# Replacements in an antibody Fv against a phage tail protein

The target is a phage tail protein from Pseudomonadota.

Target sequence: MQVTGRVFITVKGQRLRSKEGAKLRNFGEVERTGVEADTGVAGYKEATRIPEIECTLIHASDTSLSDLLNIKSENISFDTDTGRSYVLRGAWCTGAFELASGELNVKFQGMKCEEA

Starting Fv, with VH and VL each numbered sequentially: VH: QVQLVQSGAEVKKPGASVKVSCKASGYTFNAIGNSWVRQAPGQGIEWMGWINLYEGNTNYAQKVQGRVTMTTDRSTSTAYMDLRSLRSDDTAVYYCAREFYEETPDPYDSETEMVWGQGTTVTVSS VL: DVVMTQSPLSLPVTLGQPASISCRSSQSLDGILGFKYLNWFQQRPGQSPRRLIYKASNRDSGVPDRFSGSGSGTDFTLKISRVEAEDVGFYYCMQEIYNPDTFGGGTKVEIK

All structures and effects on binding described here are computed predictions, not measurements.

## VL p.Lys55His

One would expect this variant to bind more weakly than the starting design, which remains the current lead. VL Lys55 forms a salt bridge with target Glu74, whereas the variant cannot be placed confidently on the target. Histidine, shorter and mostly uncharged, probably cannot sustain that pairing.

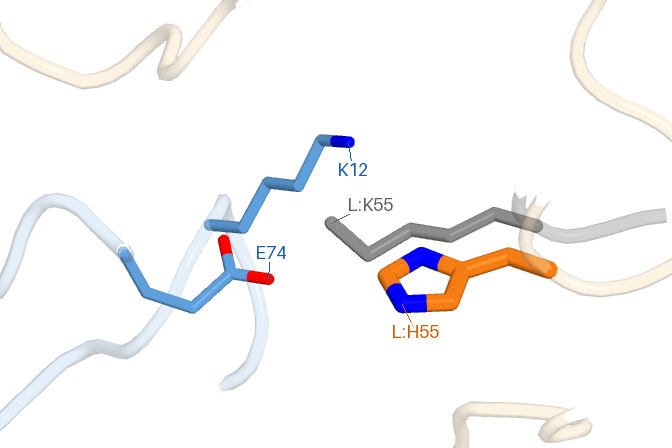
VL p.Lys55His beside target Lys12 and Glu74, with the old side chain gray, the new one orange and target residues blue. In every panel, a dashed line is a polar contact in that particular model; a bond that most other predictions lack is treated as absent in the text.

## VH p.Thr104Ser + VH p.Asp109Gly

Under this variant, interaction with the target is predicted to be disfavoured. In the current lead, VH Thr104 grazes target Arg89, and VH Asp109 makes a backbone hydrogen bond to target Asn75. No reliable pose emerges for the variant. Glycine may loosen CDR-H3, but neither replacement is tested alone.

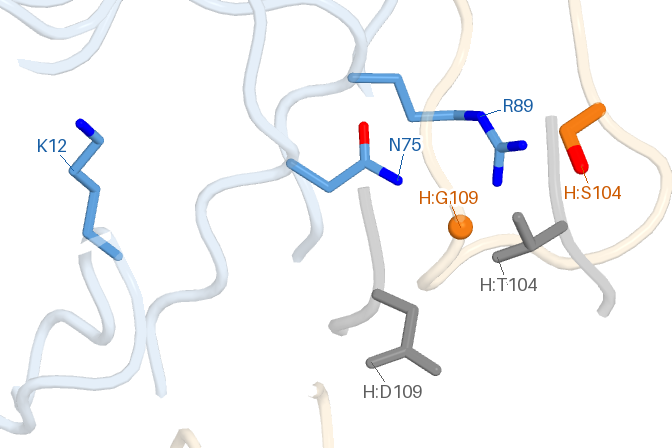
VH p.Thr104Ser + VH p.Asp109Gly with target Lys12, Asn75 and Arg89.

## VH p.Ile32Leu + VH p.Asn52Lys

In this variant, the modelled association is weaker than in the current lead. Beforehand, VH Ile32 rests against target Ser73 and Met111, and VH Asn52 lightly meets target Trp92. The new arrangement is uncertain, so either altered branching or added charge could be responsible.

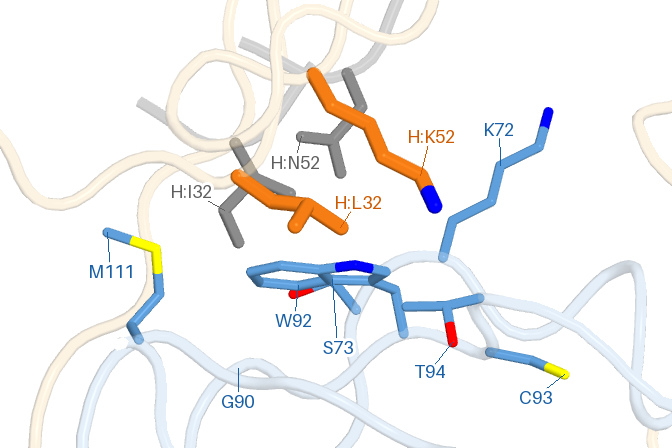
VH p.Ile32Leu + VH p.Asn52Lys with target Lys72, Ser73, Trp92 and Met111.

## VH p.Asp109Asn + VL p.Tyr37Lys

Predicted binding after these replacements is stronger, and the variant becomes the current lead. VL position 37 trades packing against target Asp67 for a salt bridge with target Glu74, and lysine plausibly suits this acidic patch. VH Asn109 only brushes target Lys12 and Asn75, without the earlier backbone hydrogen bond. Elsewhere, new packing reaches target Ile50, Ile71 and Trp92, while hydrogen bonds to target Thr94 and Arg89 and packing against Ser77 disappear. Neither replacement can be credited alone.

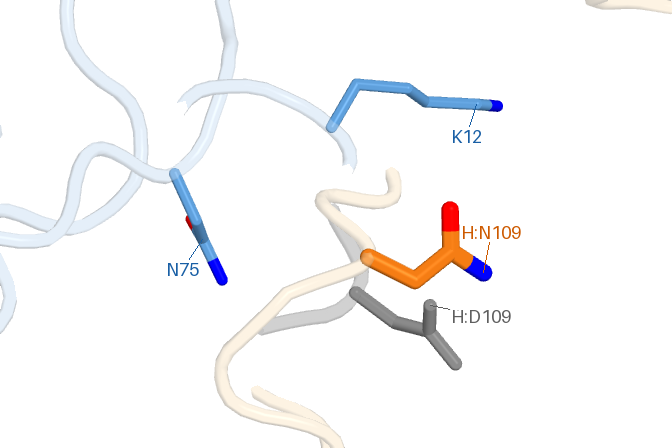
VH p.Asp109Asn with target Lys12 and Asn75.

## VH p.Ser110Ala

One would expect this variant to bind less tightly than the current lead. VH Ser110 hydrogen-bonds to the backbone of target Ser73 and lies against Glu74. Alanine keeps only the packing, suggesting that the hydroxyl matters at this CDR-H3 position.

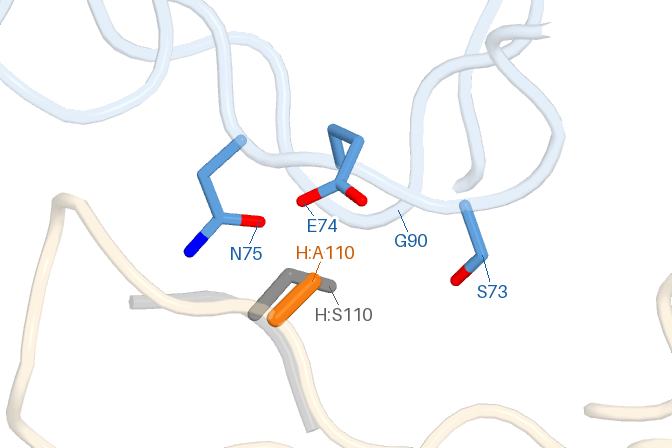
VH p.Ser110Ala with target Ser73, Glu74, Asn75 and Gly90.

## VH p.Asn52Lys

With this replacement alone, interaction is predicted to be strongly disfavoured. VH Asn52, in CDR-H2, packs against target Trp92 in the current lead, but the variant has no dependable pose. A long, cationic side chain may fit poorly here, consistent with the earlier pair containing it.

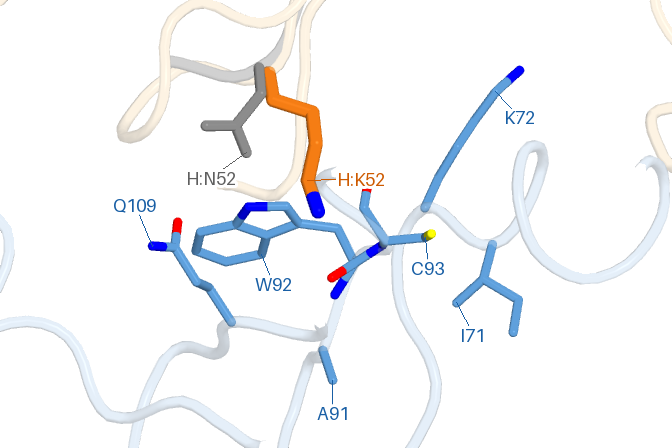
VH p.Asn52Lys, laid onto the current lead's pose, with target Lys72, Trp92 and Gln109.

## VH p.Tyr54Gln + VL p.Tyr98Phe

In this variant, the computed association is about as strong as in the current lead, which is retained. VH Gln54 keeps the tyrosine's contacts with target Trp92 and Met111 but misses Ile50, and VH Ile32 leaves target Trp92. VL Tyr98 packs against target Ser66, whereas phenylalanine only skims Ser66, Asp67 and Asn70. The contacts do not explain why these losses are tolerated.

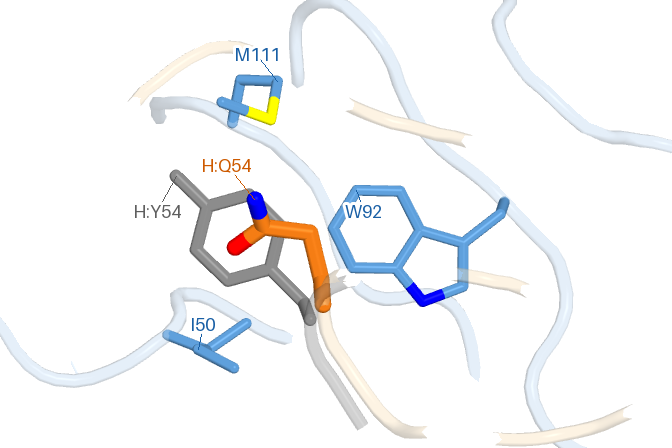
VH p.Tyr54Gln with target Ile50, Trp92 and Met111.

## VH p.Glu55Asp

Binding after this replacement is predicted to be much stronger, making the variant the current lead. VH Glu55 packs against target Gln109 and hydrogen-bonds to it; aspartate bonds to target Thr94 instead. VH Asn57 gains a hydrogen bond to the backbone of that threonine, while VL Glu96 loses a backbone hydrogen bond to target Asn70. Since charge is unchanged, the shorter side chain probably seats CDR-H2 better against the target strand.

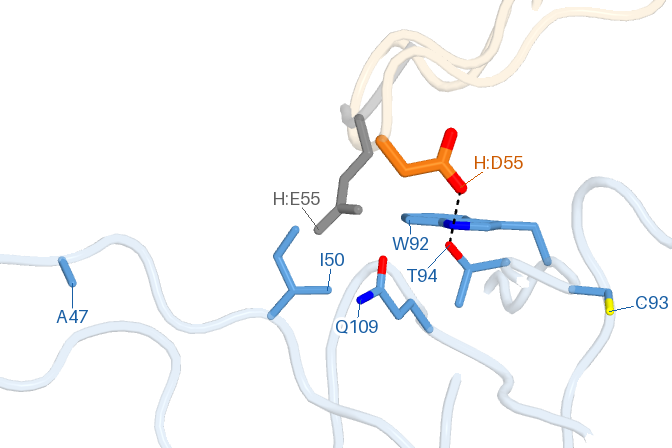
VH p.Glu55Asp with target Trp92, Thr94 and Gln109.

## VH p.Ser110Glu + VL p.Ile97His

One would expect this variant to bind far more weakly than the current lead. There, VH Ser110 hydrogen-bonds to target Ser73 and touches Glu74, while VL Ile97 contacts target Asp67 and makes a backbone hydrogen bond to Asn70. The variant's placement is unresolved. Repulsion between VH Glu110 and target Glu74 is plausible, although histidine may also contribute.

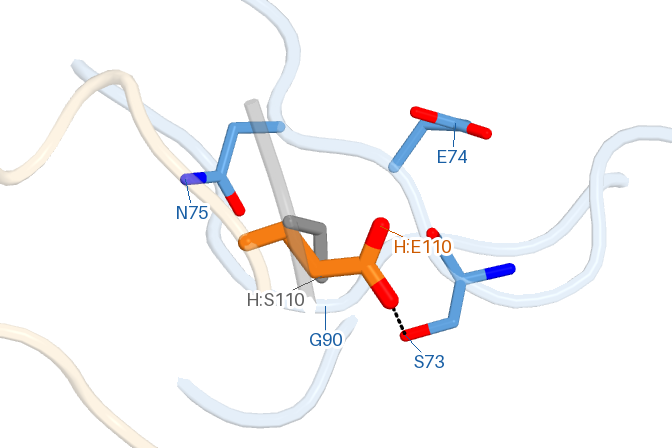
VH p.Ser110Glu with target Ser73, Glu74, Asn75 and Gly90.

## VL p.Glu96Asp + VL p.Ile97Thr

Under this variant, interaction is predicted to be favoured, and both CDR-L3 replacements enter the current lead. VL position 96 exchanges a salt bridge with target Lys72 for a backbone hydrogen bond to target Asn70. VL position 97 keeps its own backbone bond to that asparagine but stops packing against target Asp67, which VL Tyr98 now contacts. VH Asn109 also gains a hydrogen bond to target Lys12. The smaller side chains may let neighbouring residues settle, though their separate effects are unknown.

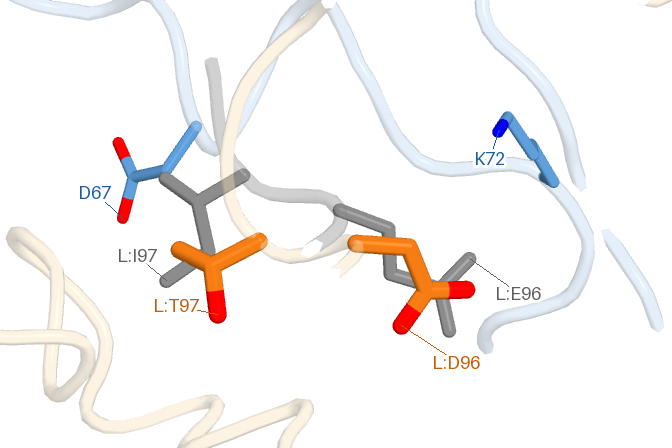
VL p.Glu96Asp + VL p.Ile97Thr with target Asp67 and Lys72.

## VH p.Tyr54Gln

In this variant, the modelled association is far weaker than in the current lead. Glutamine again retains target Trp92 and Met111 and loses Ile50. This time, VH Ile32 parts from both target Trp92 and Met111, and VH Asn52 from Trp92, although VL Leu33 gains contact with target Asp67. In this background, the aromatic ring appears to support the surrounding hydrophobic packing.

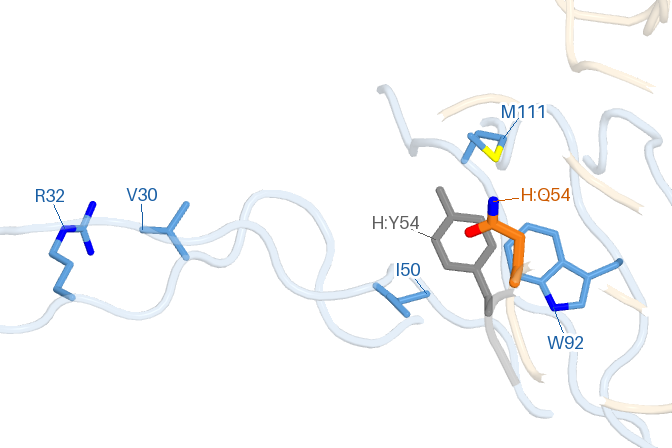
VH p.Tyr54Gln with target Val30, Arg32, Ile50, Trp92 and Met111.

## VH p.Tyr54Gln + VH p.Tyr108Phe

Predicted binding after this pair is much weaker than in the current lead. The same packing losses recur at VH positions 32, 52 and 54. VH position 108 stays marginal to target Asn75 and Ser77, with phenylalanine also grazing target Thr10. New contacts elsewhere, with target Asn70, Ser73 and Val87, apparently do not compensate.

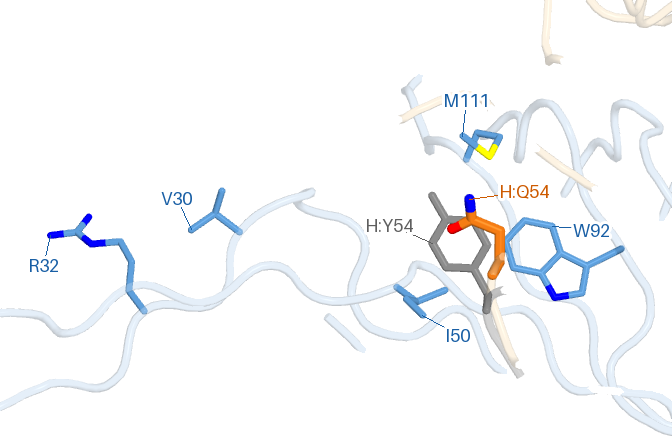
VH p.Tyr54Gln with nearby target residues, including Ile50, Trp92 and Met111.

## VL p.Gly31His

One would expect this variant to bind far less tightly than the current lead. VL Gly31 scarcely reaches target Asp67, whereas histidine packs against it and forms a hydrogen bond. However, VL Ile32 loses target Leu65, VH Tyr54 loses target Ile50, and VH Asn109 loses its hydrogen bond to target Lys12. Added bulk in CDR-L1 may gain a local contact at the expense of the wider fit.

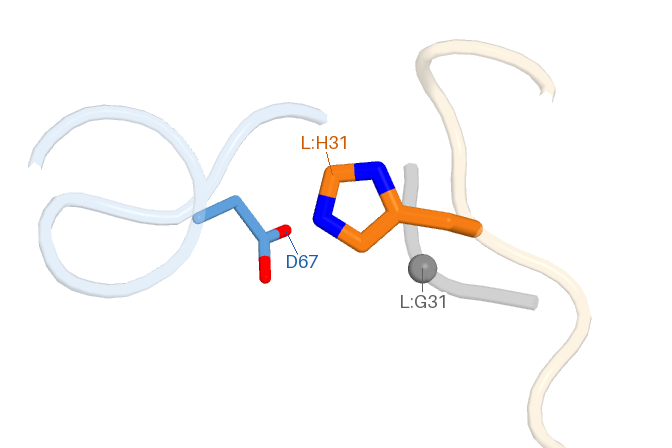
VL p.Gly31His with target Asp67.

## VH p.Tyr101Ala + VL p.Tyr98Gln

Under this variant, interaction is expected to be heavily disfavoured. In the current lead, VH Tyr101 lies across target Arg89, Gly90 and Met111, and VL Tyr98 against target Asp67. The variant yields no trustworthy pose. Lost aromatic surface is a likely cause, but it cannot be assigned to one ring.

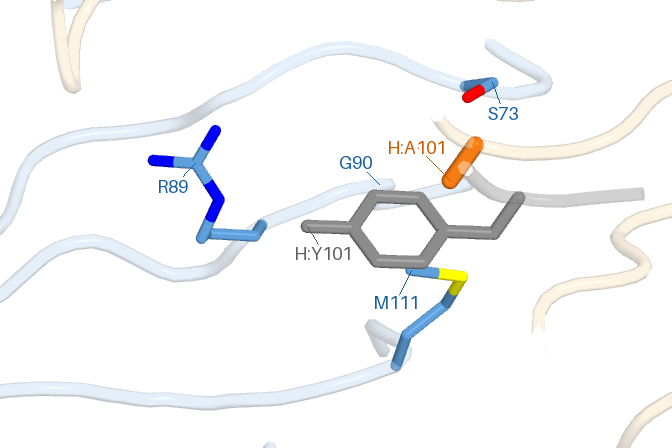
VH p.Tyr101Ala with target Ser73, Arg89, Gly90 and Met111.

## VH p.Phe29Asp + VH p.Tyr54Gln

In this variant, the predicted association roughly matches that of the current lead, which stays unchanged. VH position 29 only brushes target Met111 with either side chain. VH Gln54 misses target Ile50, VH Ile32 loses target Trp92 and VH Asn57 loses target Thr94, while VH Asp55 gains a hydrogen bond to target Trp92. Packing of VH Ile32 against target Met111 and of VH Asn52 against target Trp92 survives in both tolerated Gln54 variants, which may explain why they fare better than the others.

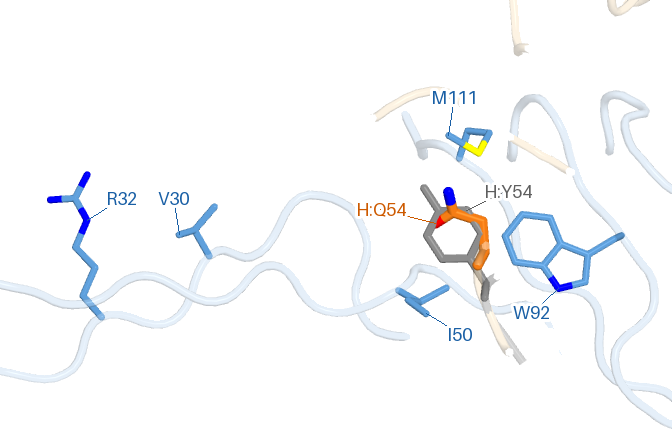
VH p.Tyr54Gln among target Val30, Arg32, Ile50, Trp92 and Met111.

## The final design and what the predictions favour

The best design carries VH p.Glu55Asp + VH p.Asp109Asn + VL p.Tyr37Lys + VL p.Glu96Asp + VL p.Ile97Thr. It has a confidently modelled interface and is predicted to bind much more strongly than the starting Fv.

Final sequence: VH: QVQLVQSGAEVKKPGASVKVSCKASGYTFNAIGNSWVRQAPGQGIEWMGWINLYDGNTNYAQKVQGRVTMTTDRSTSTAYMDLRSLRSDDTAVYYCAREFYEETPDPYNSETEMVWGQGTTVTVSS VL: DVVMTQSPLSLPVTLGQPASISCRSSQSLDGILGFKKLNWFQQRPGQSPRRLIYKASNRDSGVPDRFSGSGSGTDFTLKISRVEAEDVGFYYCMQDTYNPDTFGGGTKVEIK

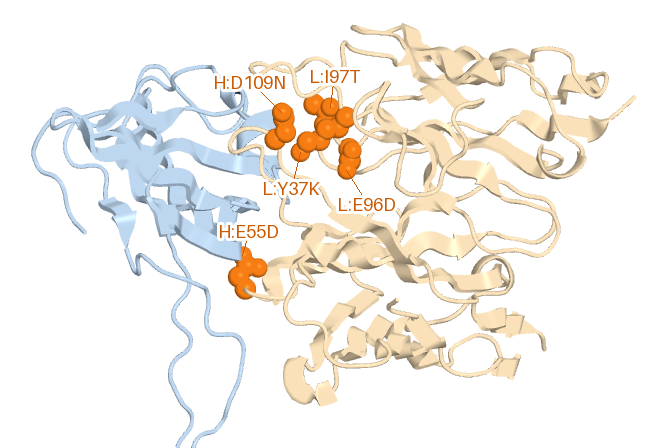
The final complex, with the target pale blue, the binder pale orange and side chains that differ from the start as orange spheres.

In VH, the predictions favour aromatic side chains at positions 54 and 101, which together with Ile32 and a compact Asn52 cover the patch around target Trp92 and Met111. They also favour a short aspartate at VH 55, facing target Thr94, and a small hydroxyl at VH 110, facing target Ser73. In VL, the preferred design places Lys37 and Lys55 against target Glu74, Asp96 and Thr97 beside target Asn70, and the unvaried Leu33 and Phe35 against target Val11. Support for VL Lys37, Asp96 and Thr97, and for VH Asn109, comes only from paired replacements.

The predictions argue against lysine at VH 52, histidine at VL 31 or VL 55, and loss of the serine at VH 110. Glutamine at VH 54 is tolerated in some combinations, but never improves predicted binding.